# Reading the interface between a nanobody and a phosphopantetheine attachment site

The target is a phosphopantetheine attachment site protein from Eubacteriales, possibly a single domain of it: MEKQSIIDILTDVKDGIDYENEKNLIDDELLDSFDVVAIVGELDETFDIEITMDDMIPENFNSVDAICALVQKLQEA

The starting binder is a nanobody (VHH): QGQLVESGGGLVQPGGSLRLSCADAGSSRLIIFMGWYRQAPGKERELVARILVFDVLEYADFVKGRFTISRDNAKSTLYLQMNSLKPEDTAMYYCAKSVRPGRGVSEEYWGQGTRVTVSA

The predicted pose of the binder on its target:
Amino acid sequence: MEKQSIIDILTDVKDGIDYENEKNLIDDELLDSFDVVAIVGELDETFDIEITMDDMIPENFNSVDAICALVQKLQEA
Amino acid sequence: QGQLVESGGGLVQPGGSLRLSCADAGSSRLIIFMGWYRQAPGKERELVARILVFDVLEYADFVKGRFTISRDNAKSTLYLQMNSLKPEDTAMYYCAKSVRPGRGVSEEYWGQGTRVTVSA
């Protein structure tokens, strides 16, 4: 159920995006820098993780699946 | 806490160059942006250049390609390469960062500044 929780977080920050199918959230500028920082804050709180500057690359944020993988990786750390 | 220390200011002739450095001795979980601001006597502080997440760069219009902002993450140091300096660039230059410490509240940290004087 982590994927739906992540979609809910994304939608709360910026709705109107087909998060299930979008693969270029950052590369197509669908989310701007301030959107992503807000999302990171909610991810950190919700999943009790610490996203750092090293994690802030487009490959980690271009899709819901990439964000899920990042969250899972940080939870296992 | 973020602690920022600027260096590299000085007196230079018009047309000259300076490279400003800003050492970030503090720890921060996420930097929203980090950048350079300046304040001339009797004027308001103004943005010169900043780096946002995903390395998005923003420059003030007056920079006109003369300055280049960069960051060395291994050294936790921000740079401003200033070329073709003009007397109008005379100001105190400040390094600043805006951070998100993970509790939803952004915080701003400022250095004490380094003086740049451009005069004949």

The site is largely helical, with a hydrophobic surface and acidic residues nearby. In the binder's CDR1 loop, L30 and I32 together cover target F34, V37, V40 and M56. In CDR2, L52 and V53 sit against target S33, while F54 lies among target I26, V36, M56, I57, P58 and F61. CDR3 touches target V37 through R100.

Numbering runs sequentially along each chain and follows no antibody scheme. Every mutation is in the binder, and each variant is built from and compared with the best design so far, called the reference. All structures and binding changes here are computed by a model, not measured.

## 1. L30I and R100K

Q: L30 in CDR1 rests on target V37, V40 and M56, and R100 in CDR3 also meets V37. What follows from the conservative pair L30I and R100K?

A: Predicted binding is about the same, so the starting design remains the reference. I30 lies against target I51, T52, M53 and M56, and K100 forms a salt bridge with target D44. The new contacts may simply offset those given up.

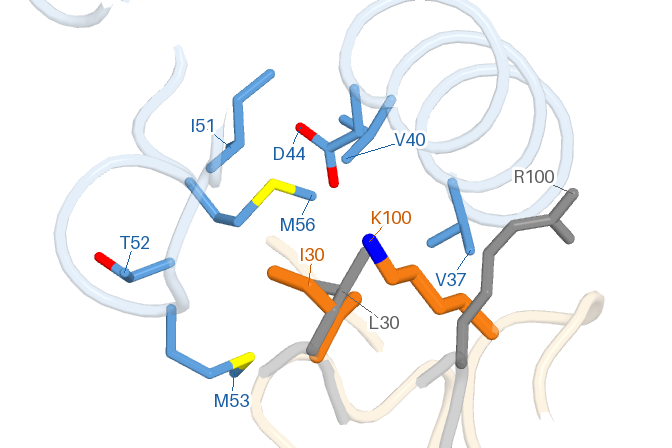
L30I and R100K near target V37, D44, M53 and M56, with old side chains in gray, new ones in orange and target residues in blue. Each close-up shows one of several predicted models, with close polar atoms joined by dashes; a bond that most other predictions lack is treated as absent in the text.

## 2. L30I

Q: What does L30I do alone, replacing the leucine that touches target V37, V40 and M56?

A: It leaves predicted binding essentially unchanged and is not kept. Isoleucine retains target V37 and M56 and trades V40 for T52 and M53, apparently an even exchange.

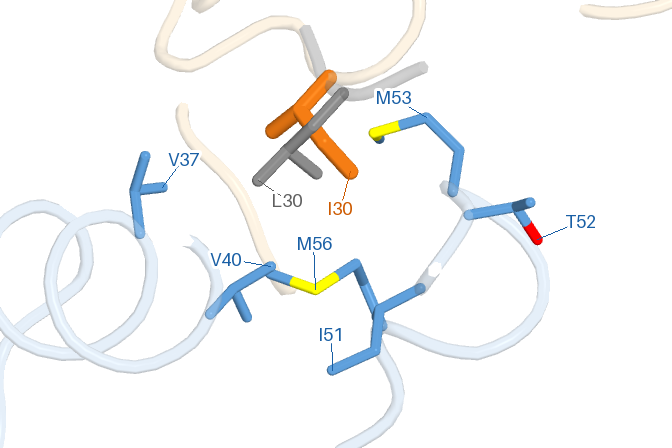
L30I beside target V37, V40, T52, M53 and M56.

## 3. F54K

Q: F54 in CDR2 is surrounded by target I26, V36, M56, I57, P58 and F61. How does F54K fare?

A: It is predicted to weaken binding greatly, and F54 stays. The model cannot place this variant reliably, so its contacts are unknown. Burying a charge among nonpolar side chains is probably costly, as is losing the ring.

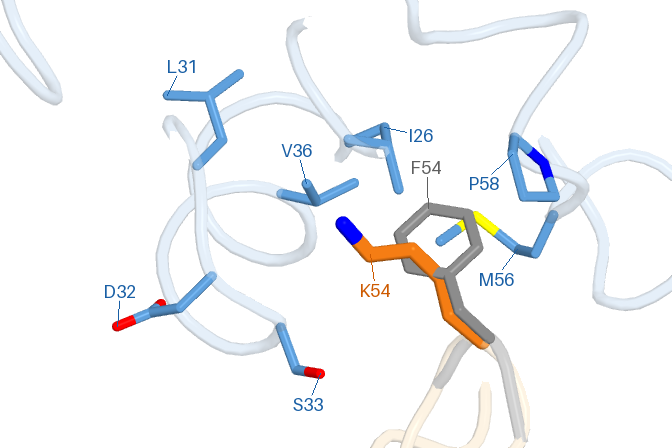
F54K, laid onto the reference's pose, near target I26, S33, V36, M56 and P58.

## 4. V53L and V56K

Q: In CDR2, V53 contacts target S33, V37 and M56 and makes a backbone hydrogen bond to S33, while binder V56 only grazes S33. What happens with V53L and V56K?

A: The pair is predicted to strengthen binding and becomes the reference. L53 keeps the hydrogen bond and the contacts with target S33 and M56, and reaches V36 instead of V37. K56 forms a salt bridge with target E29. Better packing, charge pairing or both could be responsible, since neither mutation is tested alone.

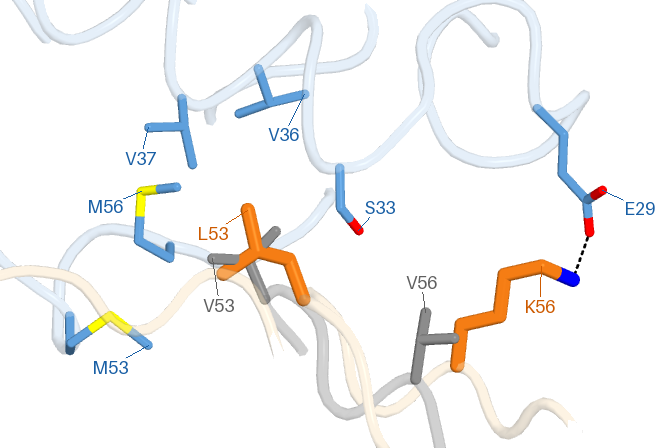
V53L and V56K with target E29, S33, V36, V37 and M56.

## 5. R29Y and L53V

Q: R29 in CDR1 forms a salt bridge with target D44 and leans on E50. L53 touches target S33, V36 and M56, with its backbone bonded to S33. What do R29Y and L53V do together?

A: They are predicted to weaken binding, and both are dropped. Y29 loses the salt bridge and just brushes target M53. V53 retains target S33 and M56 but lacks V36 and the hydrogen bond. Binder R103 gains contact with target E45, yet losses at either mutated position could outweigh that.

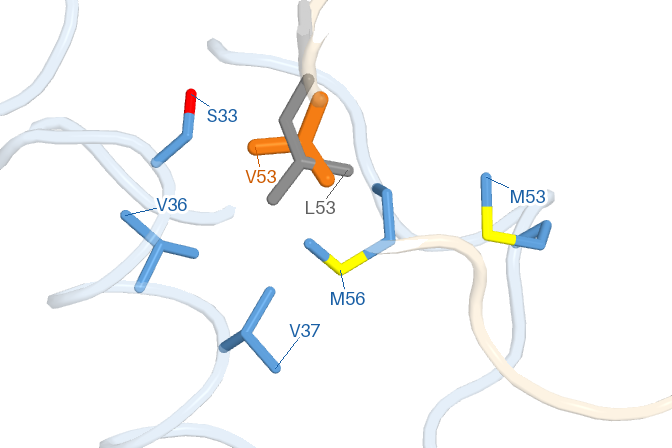
L53V among target S33, V36, V37, M53 and M56.

## 6. R103S

Q: R103 in CDR3 has no consistent target contact in the reference. What is the effect of R103S?

A: The model predicts no real change in binding, and arginine stays. Serine also finds no steady partner, so in this pose there seems little to gain or lose.

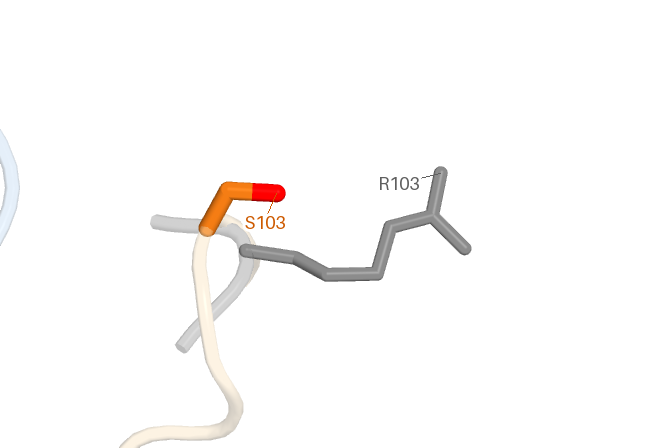
R103S, with no target residue close enough to draw.

## 7. F54L

Q: F54L puts an aliphatic side chain where the ring meets target I26, V36, M56, I57, P58 and F61. How does binding respond?

A: Weaker binding is predicted, so the reference stands. Leucine keeps these partners except F61. Elsewhere, binder I31 gains target M53 and binder L53 gains V37, but binder L30 loses M53, and binder I32 and F33 lose F34. The smaller side chain may underfill the pocket and let CDR1 shift.

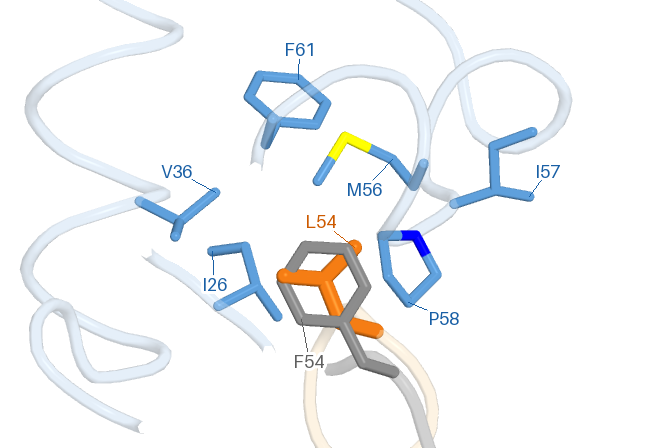
F54L among target I26, V36, M56, I57, P58 and F61.

## 8. R29F

Q: Binder R29 pairs with target D44 and touches E50. What comes of R29F?

A: Predicted binding holds about level, and R29 is retained. Phenylalanine only skims target M53, so the salt bridge appears dispensable here. This points toward L53V as the problem in variant 5, without proving it, because tyrosine and phenylalanine differ.

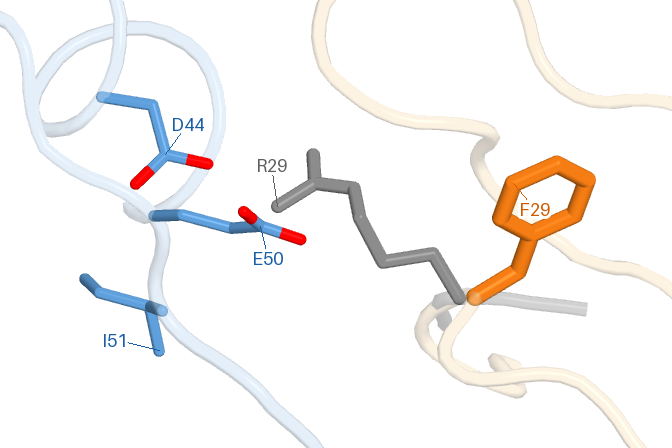
R29F near target D44, E50 and I51.

## 9. L52H and R100V

Q: L52 in CDR2 lies against target S33, and R100 in CDR3 against target V37. How do L52H and R100V compare with the reference?

A: The two designs are about equal in predicted binding, and neither mutation is adopted. H52 hydrogen-bonds to target S33, V100 scarcely reaches V37, and binder L30 picks up target T52. A gain may cancel a loss, or both mutations may matter little.

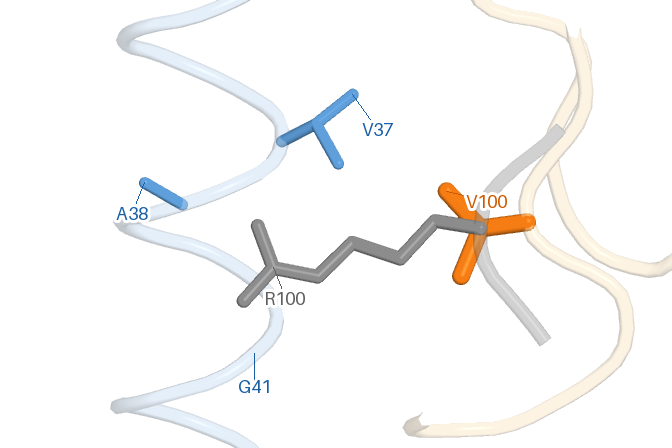
R100V beside target V37, A38 and G41.

## 10. S98L

Q: S98 in CDR3 makes no lasting contact with the target. What does S98L do?

A: It is predicted to strengthen binding and is carried forward. L98 makes only glancing contact with target F34, too little to explain the result. The larger, nonpolar side chain might alter how CDR3 sits.

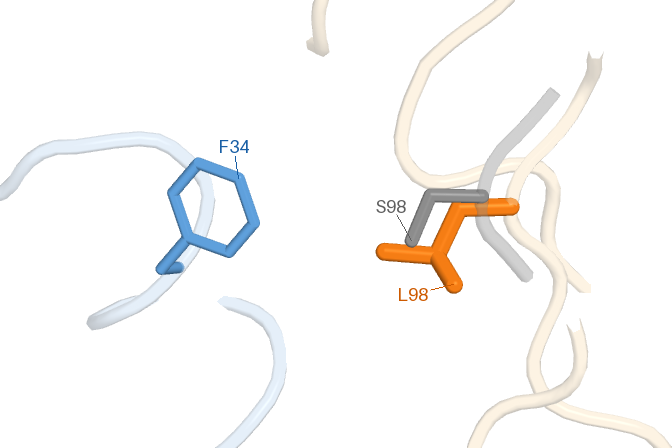
S98L near target F34.

## 11. R103V

Q: In the new reference, binder R103 rests on target D44, hydrogen-bonds to the backbone of D44 and I49, and forms a salt bridge with D48. What follows from R103V?

A: This mutation is predicted to weaken binding and is discarded. Valine touches only target G41, and binder R29 loses a backbone hydrogen bond with target M53. Arginine's reach and charge probably suit this acidic patch. Its removal in variant 6 presumably cost nothing because it was not yet engaged.

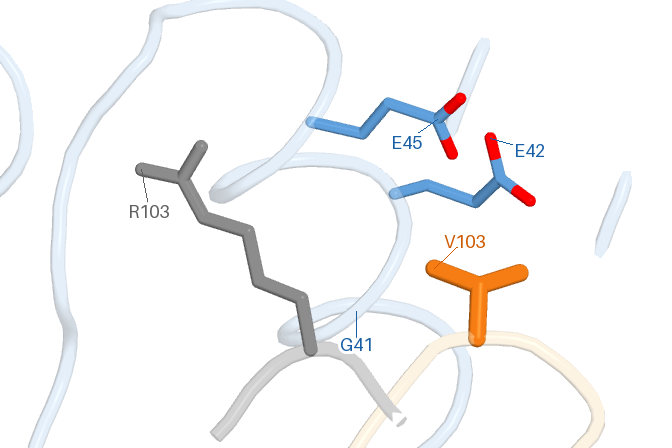
R103V near target G41, E42 and E45, with the old binder laid onto the new pose.

## 12. F54V

Q: What happens when F54V places a small, branched side chain at the position contacting target I26, V36, M56, I57, P58 and F61?

A: Predicted binding weakens sharply, and the reference is unchanged. No trustworthy pose emerges. Taken with F54L, this suggests that hydrophobicity is not enough and the pocket must also be filled.

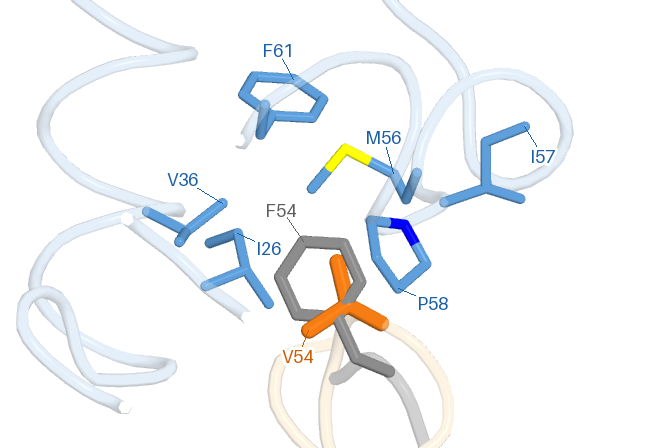
F54V with target I26, V36, M56, I57, P58 and F61.

## 13. G104F

Q: G104 in CDR3 has no side chain and no steady target partner. How does G104F fare?

A: The model predicts stronger binding, making this the reference. F104 lies over target G41, E42 and E45, while binder R100 and R103 gain contact with target V37 and E45, respectively. Target G41 likely leaves room on the helix for a flat ring, flanked by the nonpolar stems of the glutamates.

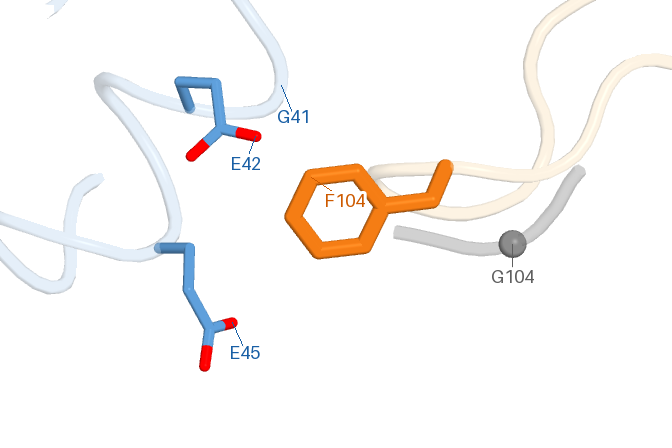
G104F by target G41, E42 and E45, with the old binder laid onto the new pose.

## 14. R50M and R100F

Q: R50 in CDR2 lightly touches target F34, and R100 in CDR3 rests on target V37. What is the effect of R50M with R100F?

A: Together they are predicted to weaken binding, so both arginines stay. M50 has no steady contact, F100 covers target V37 and G41, and binder L98 settles on target F34. However, binder F33 loses F34, and binder R103 loses its packing and hydrogen bond with target D44. These indirect losses may explain the result, but cannot be assigned to either mutation.

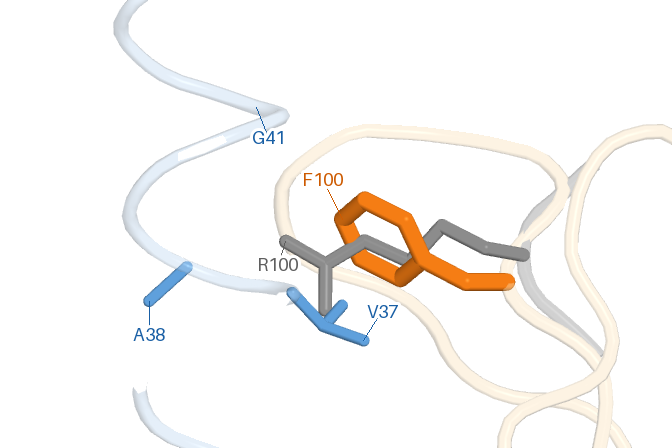
R100F beside target V37, A38 and G41.

## 15. L30I

Q: L30 in CDR1 now contacts target M53 and M56. What does L30I do in this setting?

A: Here it is predicted to strengthen binding, and it joins the reference. I30 touches the same methionines, while binder R100 gains a hydrogen bond to the backbone of target V37. A subtle change in seating may be the cause. The same mutation is neutral in variant 2, so its value seems to depend on the surrounding design.

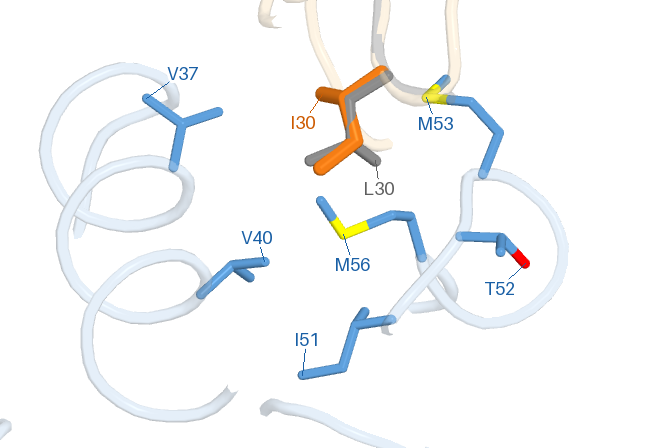
L30I near target V37, V40, M53 and M56.

## 16. F54W

Q: F54W enlarges the aromatic ring that sits among target I26, V36, M56, I57, P58 and F61. How does binding respond?

A: A large weakening is predicted, and phenylalanine stays. Tryptophan hydrogen-bonds to the backbone of target M56 and keeps the pocket contacts except F61. Binder L52 gains target F34, but binder R29 loses target T52, L53 loses target M53, and R103 loses its salt bridge with target E45. The bulkier ring probably disturbs the fit across the interface.

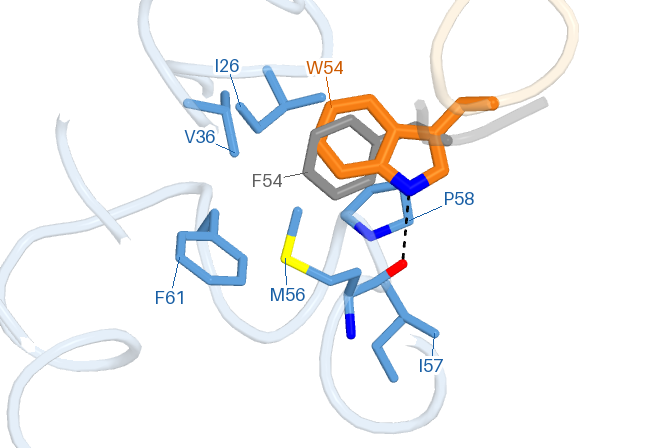
F54W among target I26, V36, M56, I57, P58 and F61.

## 17. L52Y

Q: L52 in CDR2 sits against target S33. What comes of L52Y?

A: Tyrosine is predicted to weaken binding and is not kept. It still touches target S33, so the contacts do not explain the loss. Its larger, rigid ring may be harder to accommodate.

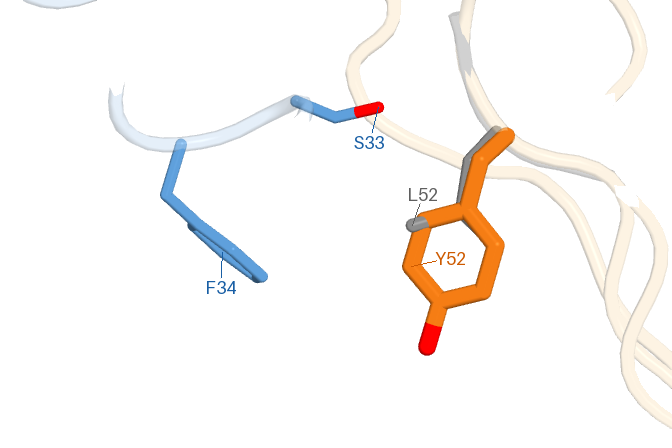
L52Y beside target S33 and F34.

## 18. V99L

Q: V99 in CDR3 has no regular contact with the target. What does V99L do?

A: It is predicted to weaken binding severely, so valine remains. L99 makes no steady contact either, but binder R29 loses its salt bridge with target D44, its hydrogen bond to the I51 backbone and its contact with T52. Position 99 may support the arrangement of the loops. Since R29F is tolerated in an earlier reference, those losses could be symptoms of a wider shift.

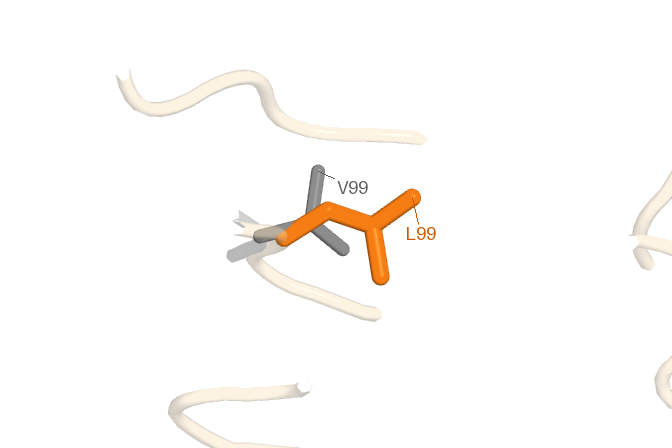
V99L, with no target residue near enough to show.

## 19. L53I

Q: L53 in CDR2 contacts target S33, V36, M53 and M56, and its backbone hydrogen-bonds to S33. How does L53I compare?

A: The isomer is predicted to weaken binding, and leucine stays. I53 keeps target S33, V36 and M56 but loses M53 and the hydrogen bond. Branching next to the backbone may fit this pose less well, although valine, which is similarly branched, makes that bond in the starting design.

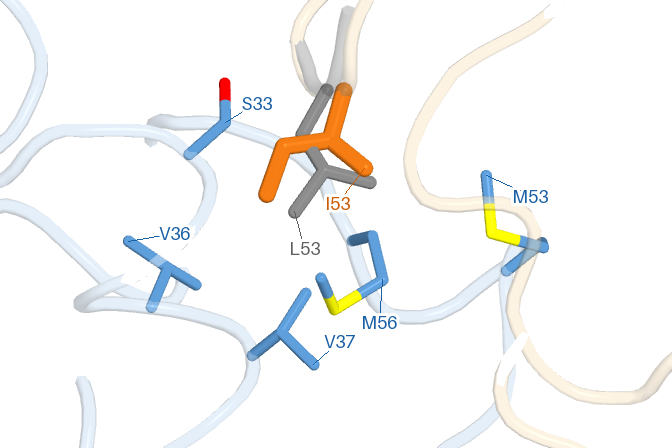
L53I among target S33, V36, V37, M53 and M56.

## The resulting design

The best design is variant 15, which carries L30I, V53L, V56K, S98L and G104F. It is predicted to bind far more strongly than the start, and its interface is modelled with confidence.

Its sequence is: QGQLVESGGGLVQPGGSLRLSCADAGSSRIIIFMGWYRQAPGKERELVARILLFDKLEYADFVKGRFTISRDNAKSTLYLQMNSLKPEDTAMYYCAKLVRPGRFVSEEYWGQGTRVTVSA

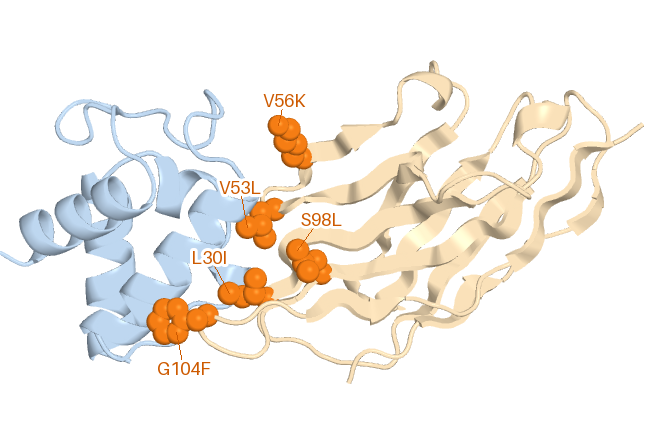
The whole final complex, with the target in pale blue, the binder in pale orange and side chains that differ from the start as orange spheres.

## What this target wants from a binder

Above all, the predictions favor phenylalanine at binder position 54, in the pocket formed by target I26, V36, M56, I57, P58 and F61. Leucine fares worse there, and valine, lysine and tryptophan far worse.

Around that anchor, they favor hydrophobic side chains of particular shapes. Binder L53 combines packing with a backbone hydrogen bond to target S33, and binder I30 meets target M53 and M56. Binder I32 and F33 cover target F34, though neither is varied.

Toward the acidic edges, the favored design presents long, positive side chains. R103 engages target D44, E45 and D48. K56 pairs with target E29, although its benefit is not separated from that of L53. Not every salt bridge counts, as R29F suggests. In CDR3, the predictions also favor phenylalanine at 104, over target G41, and leucine at 98.

Besides replacing F54, the predictions argue against isoleucine at 53, tyrosine at 52, valine in place of an engaged R103, and R50M combined with R100F. They strongly disfavor leucine at 99, so even a loop residue with no steady target contact calls for care.